User: The target is a McbB family protein from Treponema.

Target sequence: MRKKKNKKYKLIPFLLYHDEEMTIVQNEQVTVVLLDEKLIDFFGKYDGIYDLSFSFNDLVELYDDKADFWLEFLLKNKLASENIKKNTKINKIYFFIDSPLLIKSLKFNMQGSSTNFYINEFNYNDINMALFDSVEINDICYIVLTSFNYIAFQKLANLLREKNIIHKFVFYYNYCFYFTNYFKKEWHNPCPLCFFSHLEGSLRSEAKLNSRQSFQGLIDLIYAKTTYFNTEIILNNYKALKLINEISNDIQDLDEYRIKLIRCFNMSTYKLDYDVATHWDICDCNE

Starting minibinder: GLEEKIRKVREAAEETKRSGELRSVSLKDEDGNILAVAFDPDNADEVAERAIRILRKMYERSRRR

Backbone model:
């Protein structure tokens, strides 16, 4: 911080919301109203961008001799932090994927990668829990679901939590692939079930504004009659490549900052949105 | 409460105009939401009015639950 020109900074993963006369930045720590147009434009440039890093010179371009003030403003209000690369020590990544096409695409695109990984085809009906017995400390279970069933998801998330395994879900729901944060029970951070509860709430709130049947409202009606319904997408090579690109980026250079990111990847527009993981008030993971 | 925070916003705006230096305040409501306001000497009164409007809305929402 003392030698600001030599340091890198990062915006804390945020949601950007515009409402009439104000712009709101929300991250895992704060909700902050922005009134300065240059700062609003600055945040707008990073909206939906994976790399949230910036330098002091980026602020000098906006504010000239006032850049010091605005850097302090960002840091003091927990909108940015010093970007100290602290790689989380990761030994191996165990992929569990329910799509042969996606597996093929991942193997092709990860050729020559320095990341140590294993790929397993995943089937809800044939889950052998012994597969997780080989998972060691600092290994990751990275689970990709193109066919989503909440009951199976819940059972798997609970199992991985009880085994204290680092895990993450990437699952298809409501025309998007949702990326949960990386979770481990001993980290006391939000779990995949917290993520899904927030997602359900968000989708139900949209329905109330429309006063018509929402995606989540329809799913709720179906599950009232049967537990065997899956929401699913049939991928072609192009869609698989788009998703694998995002997965590849998601596993790069993990640190305390990146493990907290959650994402939504829209399969109709290919827009990537970022969000922050928060606890669901009644979820046991907050204990 | 709300009146204390409004007073702080007005004081910060006046101090900004007197000093000619940029200034910021951070105001936390009872729900933990933060209003962080930066004042420029050239628009401090306008920013203060906007910030006070937002503060009133934040506290109104908090009371309704």
């Amino acid at each position: 911080m003392r030698k600001k020109k030599n340091k890198k900074y990062k915006l804390i993963p945020f949601l950007l919301y515009h409402d009439e006369e104000m712009t709101i930045v929300q991250n895992e720590q704060v909700t902050v109203v922005l009134l300065d147009e240059k700062l609003i434009d600055f945040f707008g440039k990073y909206d939906g961008i994976y790399d949230l890093s910036f330098s002091f010179n980026d602020l000098v371009e906006l504010y000239d001799d006032k850049a010091d003030f605005w850097l302090e403003f960002l840091l003091k209000n927990k909108l940015a932090s010093e970007n100290i690369k602290k790689n989380t020590k990761i030994n191996k990544i165990y992929f569990f994927i329910d799509s042969p096409l996606l597996i093929k695409s991942l193997k092709f695109n990860m050729q020559g990668s320095s990341t140590n990984f294993y790929i397993n085809e995943f089937n809800y009906n044939d889950i052998n829990m012994a597969l997780f017995d080989s998972v060691e400390i600092n290994d990751i279970c990275y689970i990709v679901l193109t066919s989503f069933n909440y009951i199976a998801f819940q059972k798997l998330a609970n199992l991985l939590r009880e085994k204290n395994i680092i895990h993450k879900f990437v699952f298809y729901y409501n025309y998007c692939f949702y990326f949960t944060n990386y979770f481990k029970k001993e980290w006391h951070n939000p779990c995949p079930l917290c993520f899904f509860s927030h997602l359900e709430g968000s989708l139900r709130s949209e329905a109330k504004l429309n006063s018509r049947q929402s995606f989540q409202g329809l799913i709720d009606l179906i599950y009232a009659k049967t537990t065997y319904f899956n929401t699913e997408i049939i991928l072609n090579n192009y869609k698989a490549l788009k998703l694998i690109n995002e997965i590849s980026n998601d596993i790069q250079d993990l640190d305390e900052y990146r493990i907290k990111l959650i994402r939504c990847f829209n399969m109709s527009t290919y827009k990537l949105d970022y969000d922050v993981a928060t606890h669901w008030d009644i979820c046991d993971c907050n204990e | 409460g709300l009146e204390e925070k409004i007073r702080k916003v007005r004081e910060a705006a006046e101090e900004t105009k007197r000093s000619g230096e940029l200034r910021s305040v951070s105001l936390k409501d009872e729900d933990g939401n933060i209003l962080a306001v930066a004042f420029d000497p050239d628009n401090a009164d306008e920013v203060a009015e906007r910030a006070i409007r937002i503060l009133r809305k934040m506290y109104e929402r908090s009371r309704r639950r």

Expert: All structures and binding outcomes here are predicted, not measured.

User: Binder I34 touches target V30 and pairs backbones with T31. What does I34F do?

Expert: Predicted affinity falls, so the starting design remains the template. F34 adds contacts with target V32 and the V33 backbone but leaves V30, perhaps because the ring fits poorly there.

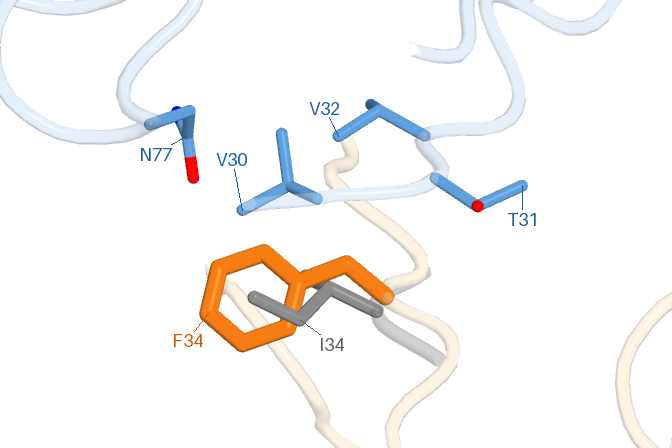
I34F near target V30, T31 and V32, with the old side chain gray, the new orange and target residues blue. The close-ups each come from a single predicted structure, whose polar contacts are dashed; some don't hold up in repeat predictions, and the text doesn't count them.

User: What about A36R/V37M/V47I/R53H? Binder A36 meets target F73 and N77, both valines graze target L35, and R53 forms a salt bridge with target E21.

Expert: The predicted loss is large, and no reliable binding pose emerges. Arginine may crowd target F73, though no single change can be blamed.

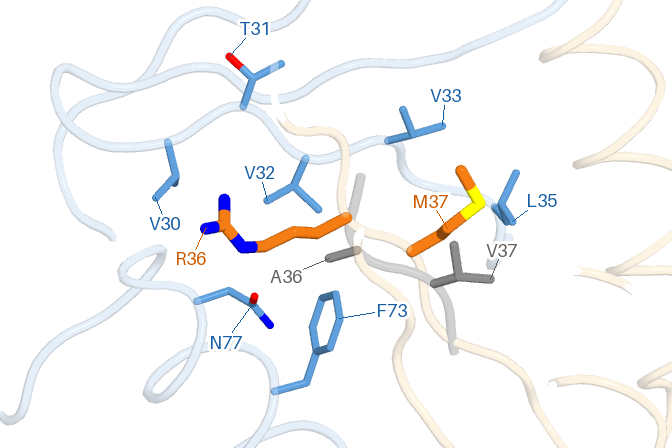
A36R/V37M near target V33, L35, F73 and N77.

User: And S24V alone? This first-strand serine lies against target F69 and F73.

Expert: Predicted affinity decreases sharply, leaving the binder's placement uncertain. Valine would seem to suit aromatic neighbors, so the contacts don't explain this.

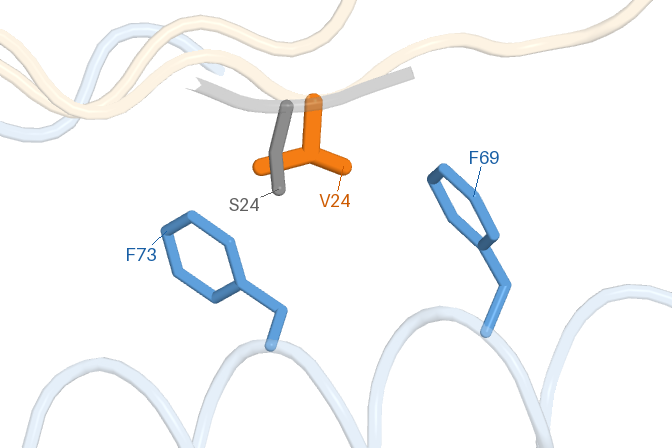
S24V beside target F69 and F73.

User: Consider R23Q/S26D/L35E/A36S. On the target, R23 brushes F69, S26 hydrogen-bonds to N77, binder L35 touches V33, and A36 meets F73 and N77.

Expert: The calculation strongly disfavors this candidate and finds no convincing complex. Partly burying new acidic groups could be costly.

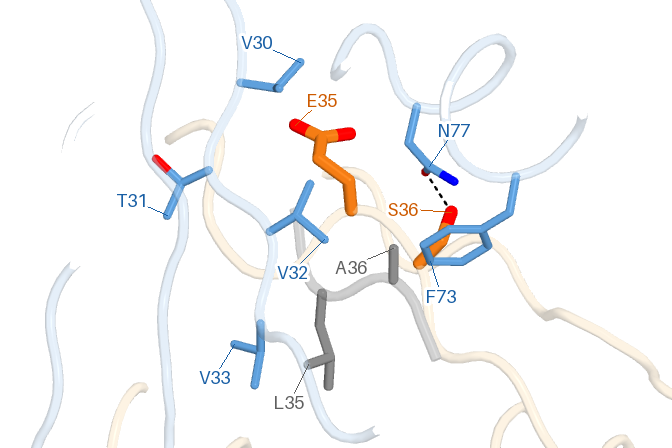
L35E/A36S near target V33, F73 and N77.

User: How does L22N/S26P/R50V fare? Loop residue L22 rests on target K66 and F69, S26 bonds to target N77, and R50 skims target E21 and L35.

Expert: It is predicted to weaken binding greatly, with no dependable pose. Proline may disrupt the first strand, while asparagine gives up leucine's nonpolar surface.

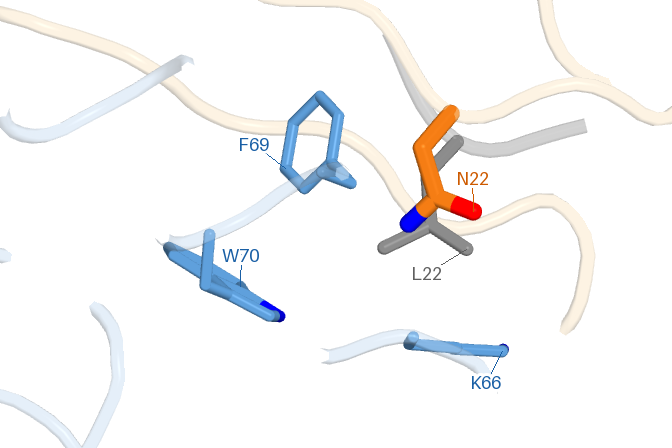
L22N beside target K66, F69 and W70.

User: And R23P/V37S/R50M/R53K? R23 lightly touches target F69, V37 and R50 graze target L35, and R53 pairs with target E21.

Expert: Predicted affinity falls steeply, and the binder cannot be placed reliably. Proline and serine both favor strands less than the residues they replace, which may unsettle the sheet.

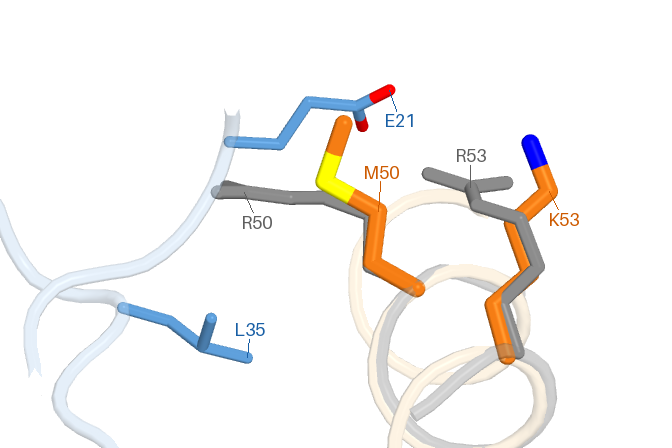
R50M/R53K laid onto the template's pose, near target E21 and L35.

User: What about L22Y/S26T/I34L/V47H? In order, the old residues contact target K66 and F69, N77, V30 and T31, and, faintly, L35.

Expert: Predicted affinity is about unchanged, and the template stays. Y22 and T26 keep the old contacts, L34 adds target V32 and V33, and H47 has no steady partner. The changes may be individually tolerated or may offset one another.

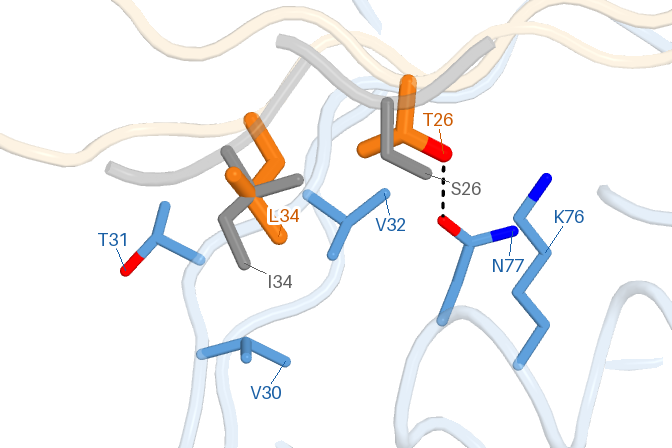
S26T/I34L near target V30, T31, V32 and N77.

User: Second-strand V37 only just reaches target L35 and F73. What does V37L do?

Expert: Predicted affinity rises, and this becomes the template. L37 settles against target L35, plausibly through its longer nonpolar reach. Elsewhere, binder K57 pairs with target E21 and R61 meets target M22, while S24 loses target F73.

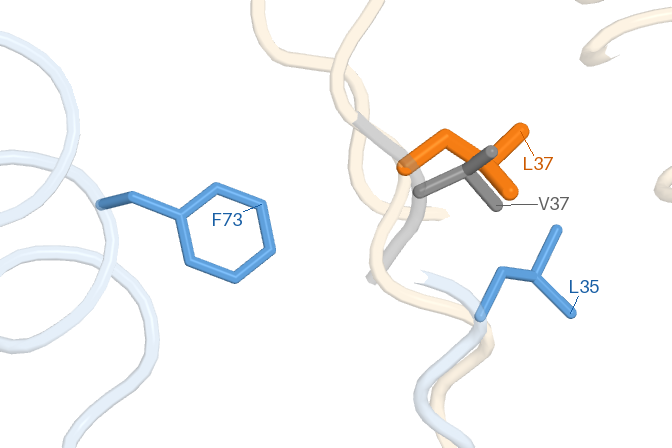
V37L beside target L35 and F73.

User: Next is L37V/A38G/I54T/K57I. L37 touches target L35, and A38 target F69, W70 and F73. On the second helix, I54 meets target M22 and L35, and K57 pairs with target E21.

Expert: This brings a predicted gain and is carried forward. V37 and T54 both contact target L35, as binder L35 now does. I57 lies against target E21 and M22, binder M58 reaches M22 too, and S24 regains target F73. G38 hardly touches the aromatic rings. Its small size may let the sheet sit closer, but the changes aren't separated.

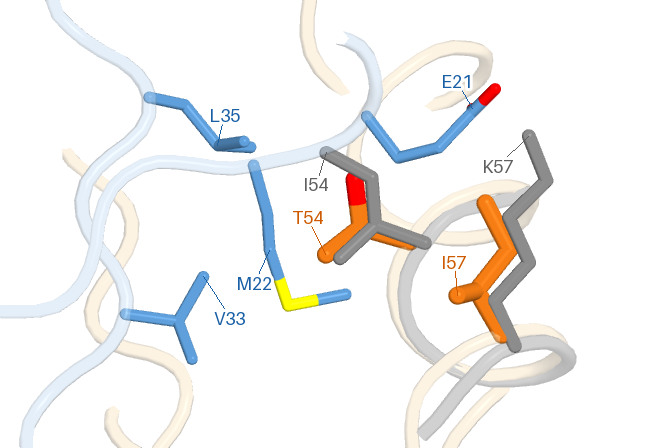
I54T/K57I near target E21, M22, V33 and L35.

User: And I34V/V37L/R50H/M58D? I34 runs along target V30 to V33, V37 touches target L35, R50 hydrogen-bonds to that residue's backbone, and M58 covers target M22 and V33.

Expert: A large predicted loss follows. L37 and H50 touch target L35, but the hydrogen bond is gone, V34 loses target V30, and D58 makes no lasting contact. An acid probably suits the nonpolar patch poorly, and binder T54 and I57 shed contacts too.

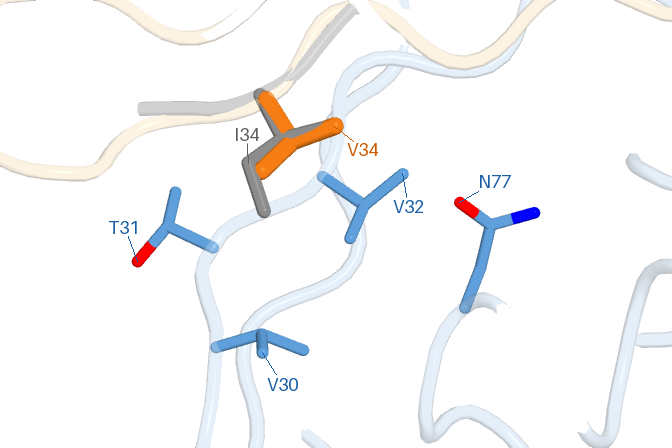
I34V beside target V30, T31 and V32.

User: What of S24Q/N33I/Y59H? S24 touches target F69 and F73, N33 touches target T31, and Y59 has no stable target contact.

Expert: The calculation favors it, making it the template. Q24 keeps both rings and adds a hydrogen bond to target N77, a plausible but unisolated source of the gain. I33 still meets target T31, and H59 remains without a partner.

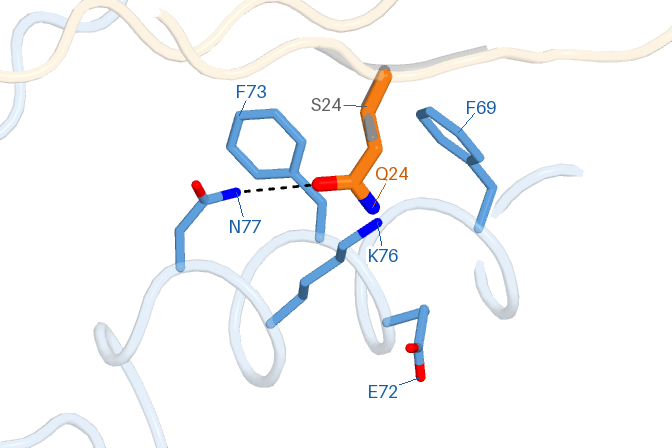
S24Q near target F69, F73 and N77.

User: Then Q24V/V37L/R61W? Q24 has those contacts, V37 rests on target L35, and R61 now forms a salt bridge with target D19.

Expert: Predicted affinity decreases. V24 touches target F69, F73 and K76, L37 keeps target L35, and W61 meets target M22 and I24. The added nonpolar contact apparently doesn't repay the lost hydrogen bond and salt bridge.

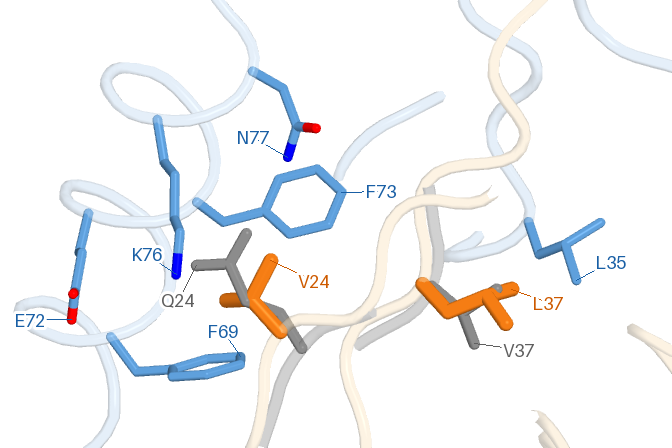
Q24V/V37L near target L35, F69, F73 and K76.

User: G38 just brushes target F69, W70 and F73. How about G38I?

Expert: It is predicted to weaken binding severely. I38 contacts all three rings, but binder A36 loses its backbone hydrogen bond to target V33. The bulk likely pries the paired strands apart.

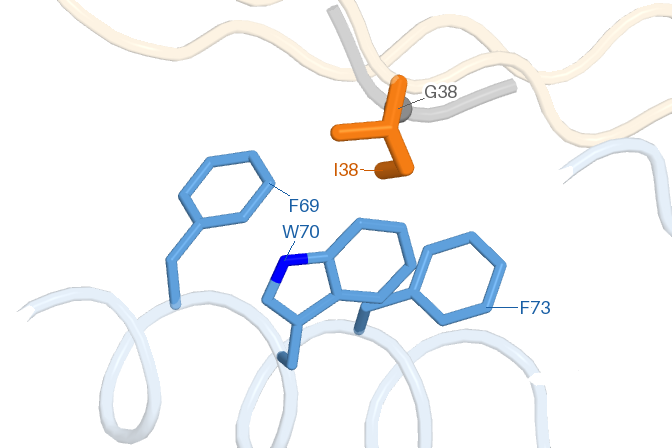
G38I beside target F69, W70 and F73.

User: And S26K/I34V/R50P/R61D? S26 bonds to target N77, I34 lines target V30 to V33, R50 engages target L35 and E37, and R61 pairs with target D19.

Expert: Predicted affinity falls a long way. K26 bonds to the target K76 backbone instead, V34 loses target V30, and both arginine salt bridges vanish. Proline may also distort the helix, and target D19 may repel D61.

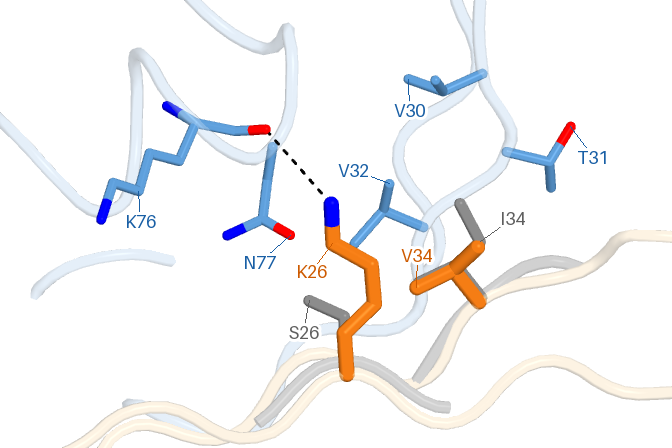
S26K/I34V near target V30, V32, K76 and N77.

User: What about R23M/S26Q/G38M/R50L? R23 skims target F69, G38 skims the aromatic patch, S26 bonds to target N77, and R50 holds target L35 and E37.

Expert: This candidate is disfavored by the calculation. M23 has no steady contact, Q26 keeps the hydrogen bond, and M38 meets the rings while Q24 loses target F69. L50 touches target L35 without arginine's polar bonds. Their loss, or crowding at binder position 38, could be responsible.

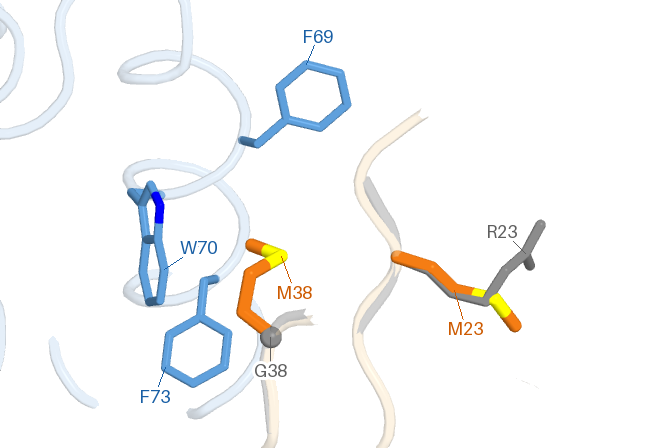
R23M/G38M near target F69, W70 and F73.

User: And L22M/R23Q/R50K? L22 rests on target K66 and F69, R23 grazes F69, and R50 holds target L35 and E37.

Expert: Predicted affinity holds about level, so the template stays. Binder M22 adds target W70, Q23 remains peripheral, and K50 reproduces arginine's contacts, suggesting that either long, positive side chain serves.

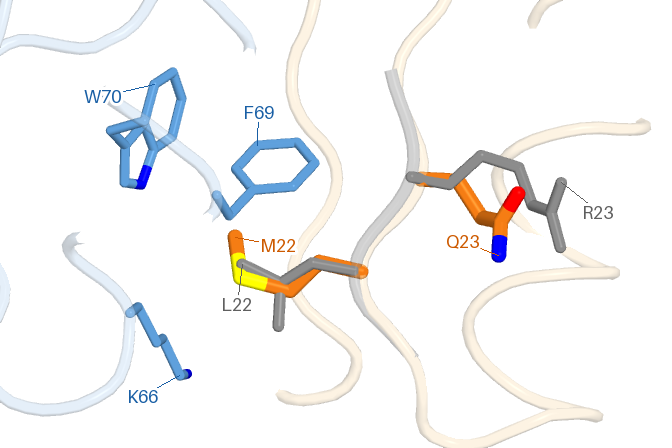
L22M/R23Q near target K66, F69 and W70.

User: Which design comes out best, and what does this target want?

Expert: The best carries S24Q/N33I/A38G/I54T/K57I/Y59H, a large predicted gain over the start, with a confidently modelled interface.

Final sequence: GLEEKIRKVREAAEETKRSGELRQVSLKDEDGIILAVGFDPDNADEVAERAIRTLRIMHERSRRR

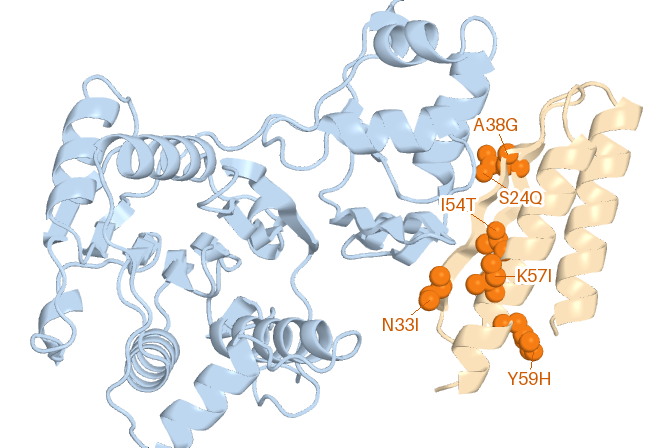
The final complex, with the target pale blue, the binder pale orange and side chains that differ from the start as orange spheres.

The predictions favor a nonpolar binder strand at positions 33 to 37, whose backbone pairs with target T31 and V33. Isoleucine or leucine at 34 keeps contact with target V30. Facing target F69, W70 and F73, they favor small residues at binder 36 and 38 and a sizeable hydrophobic one at 22, with Q24 and S26 hydrogen-bonding to target N77.

On the helix, they favor positive side chains at 50 and 61 for target E37 and D19, and nonpolar ones at 57 and 58 over target M22. The clearest thing to avoid is a bulky, branched residue at 38. Valine at 24 and phenylalanine at 34 are also disfavored. So are candidates with acids at 35 or 58, or prolines in the first strand or second helix, though that evidence comes only from combined changes.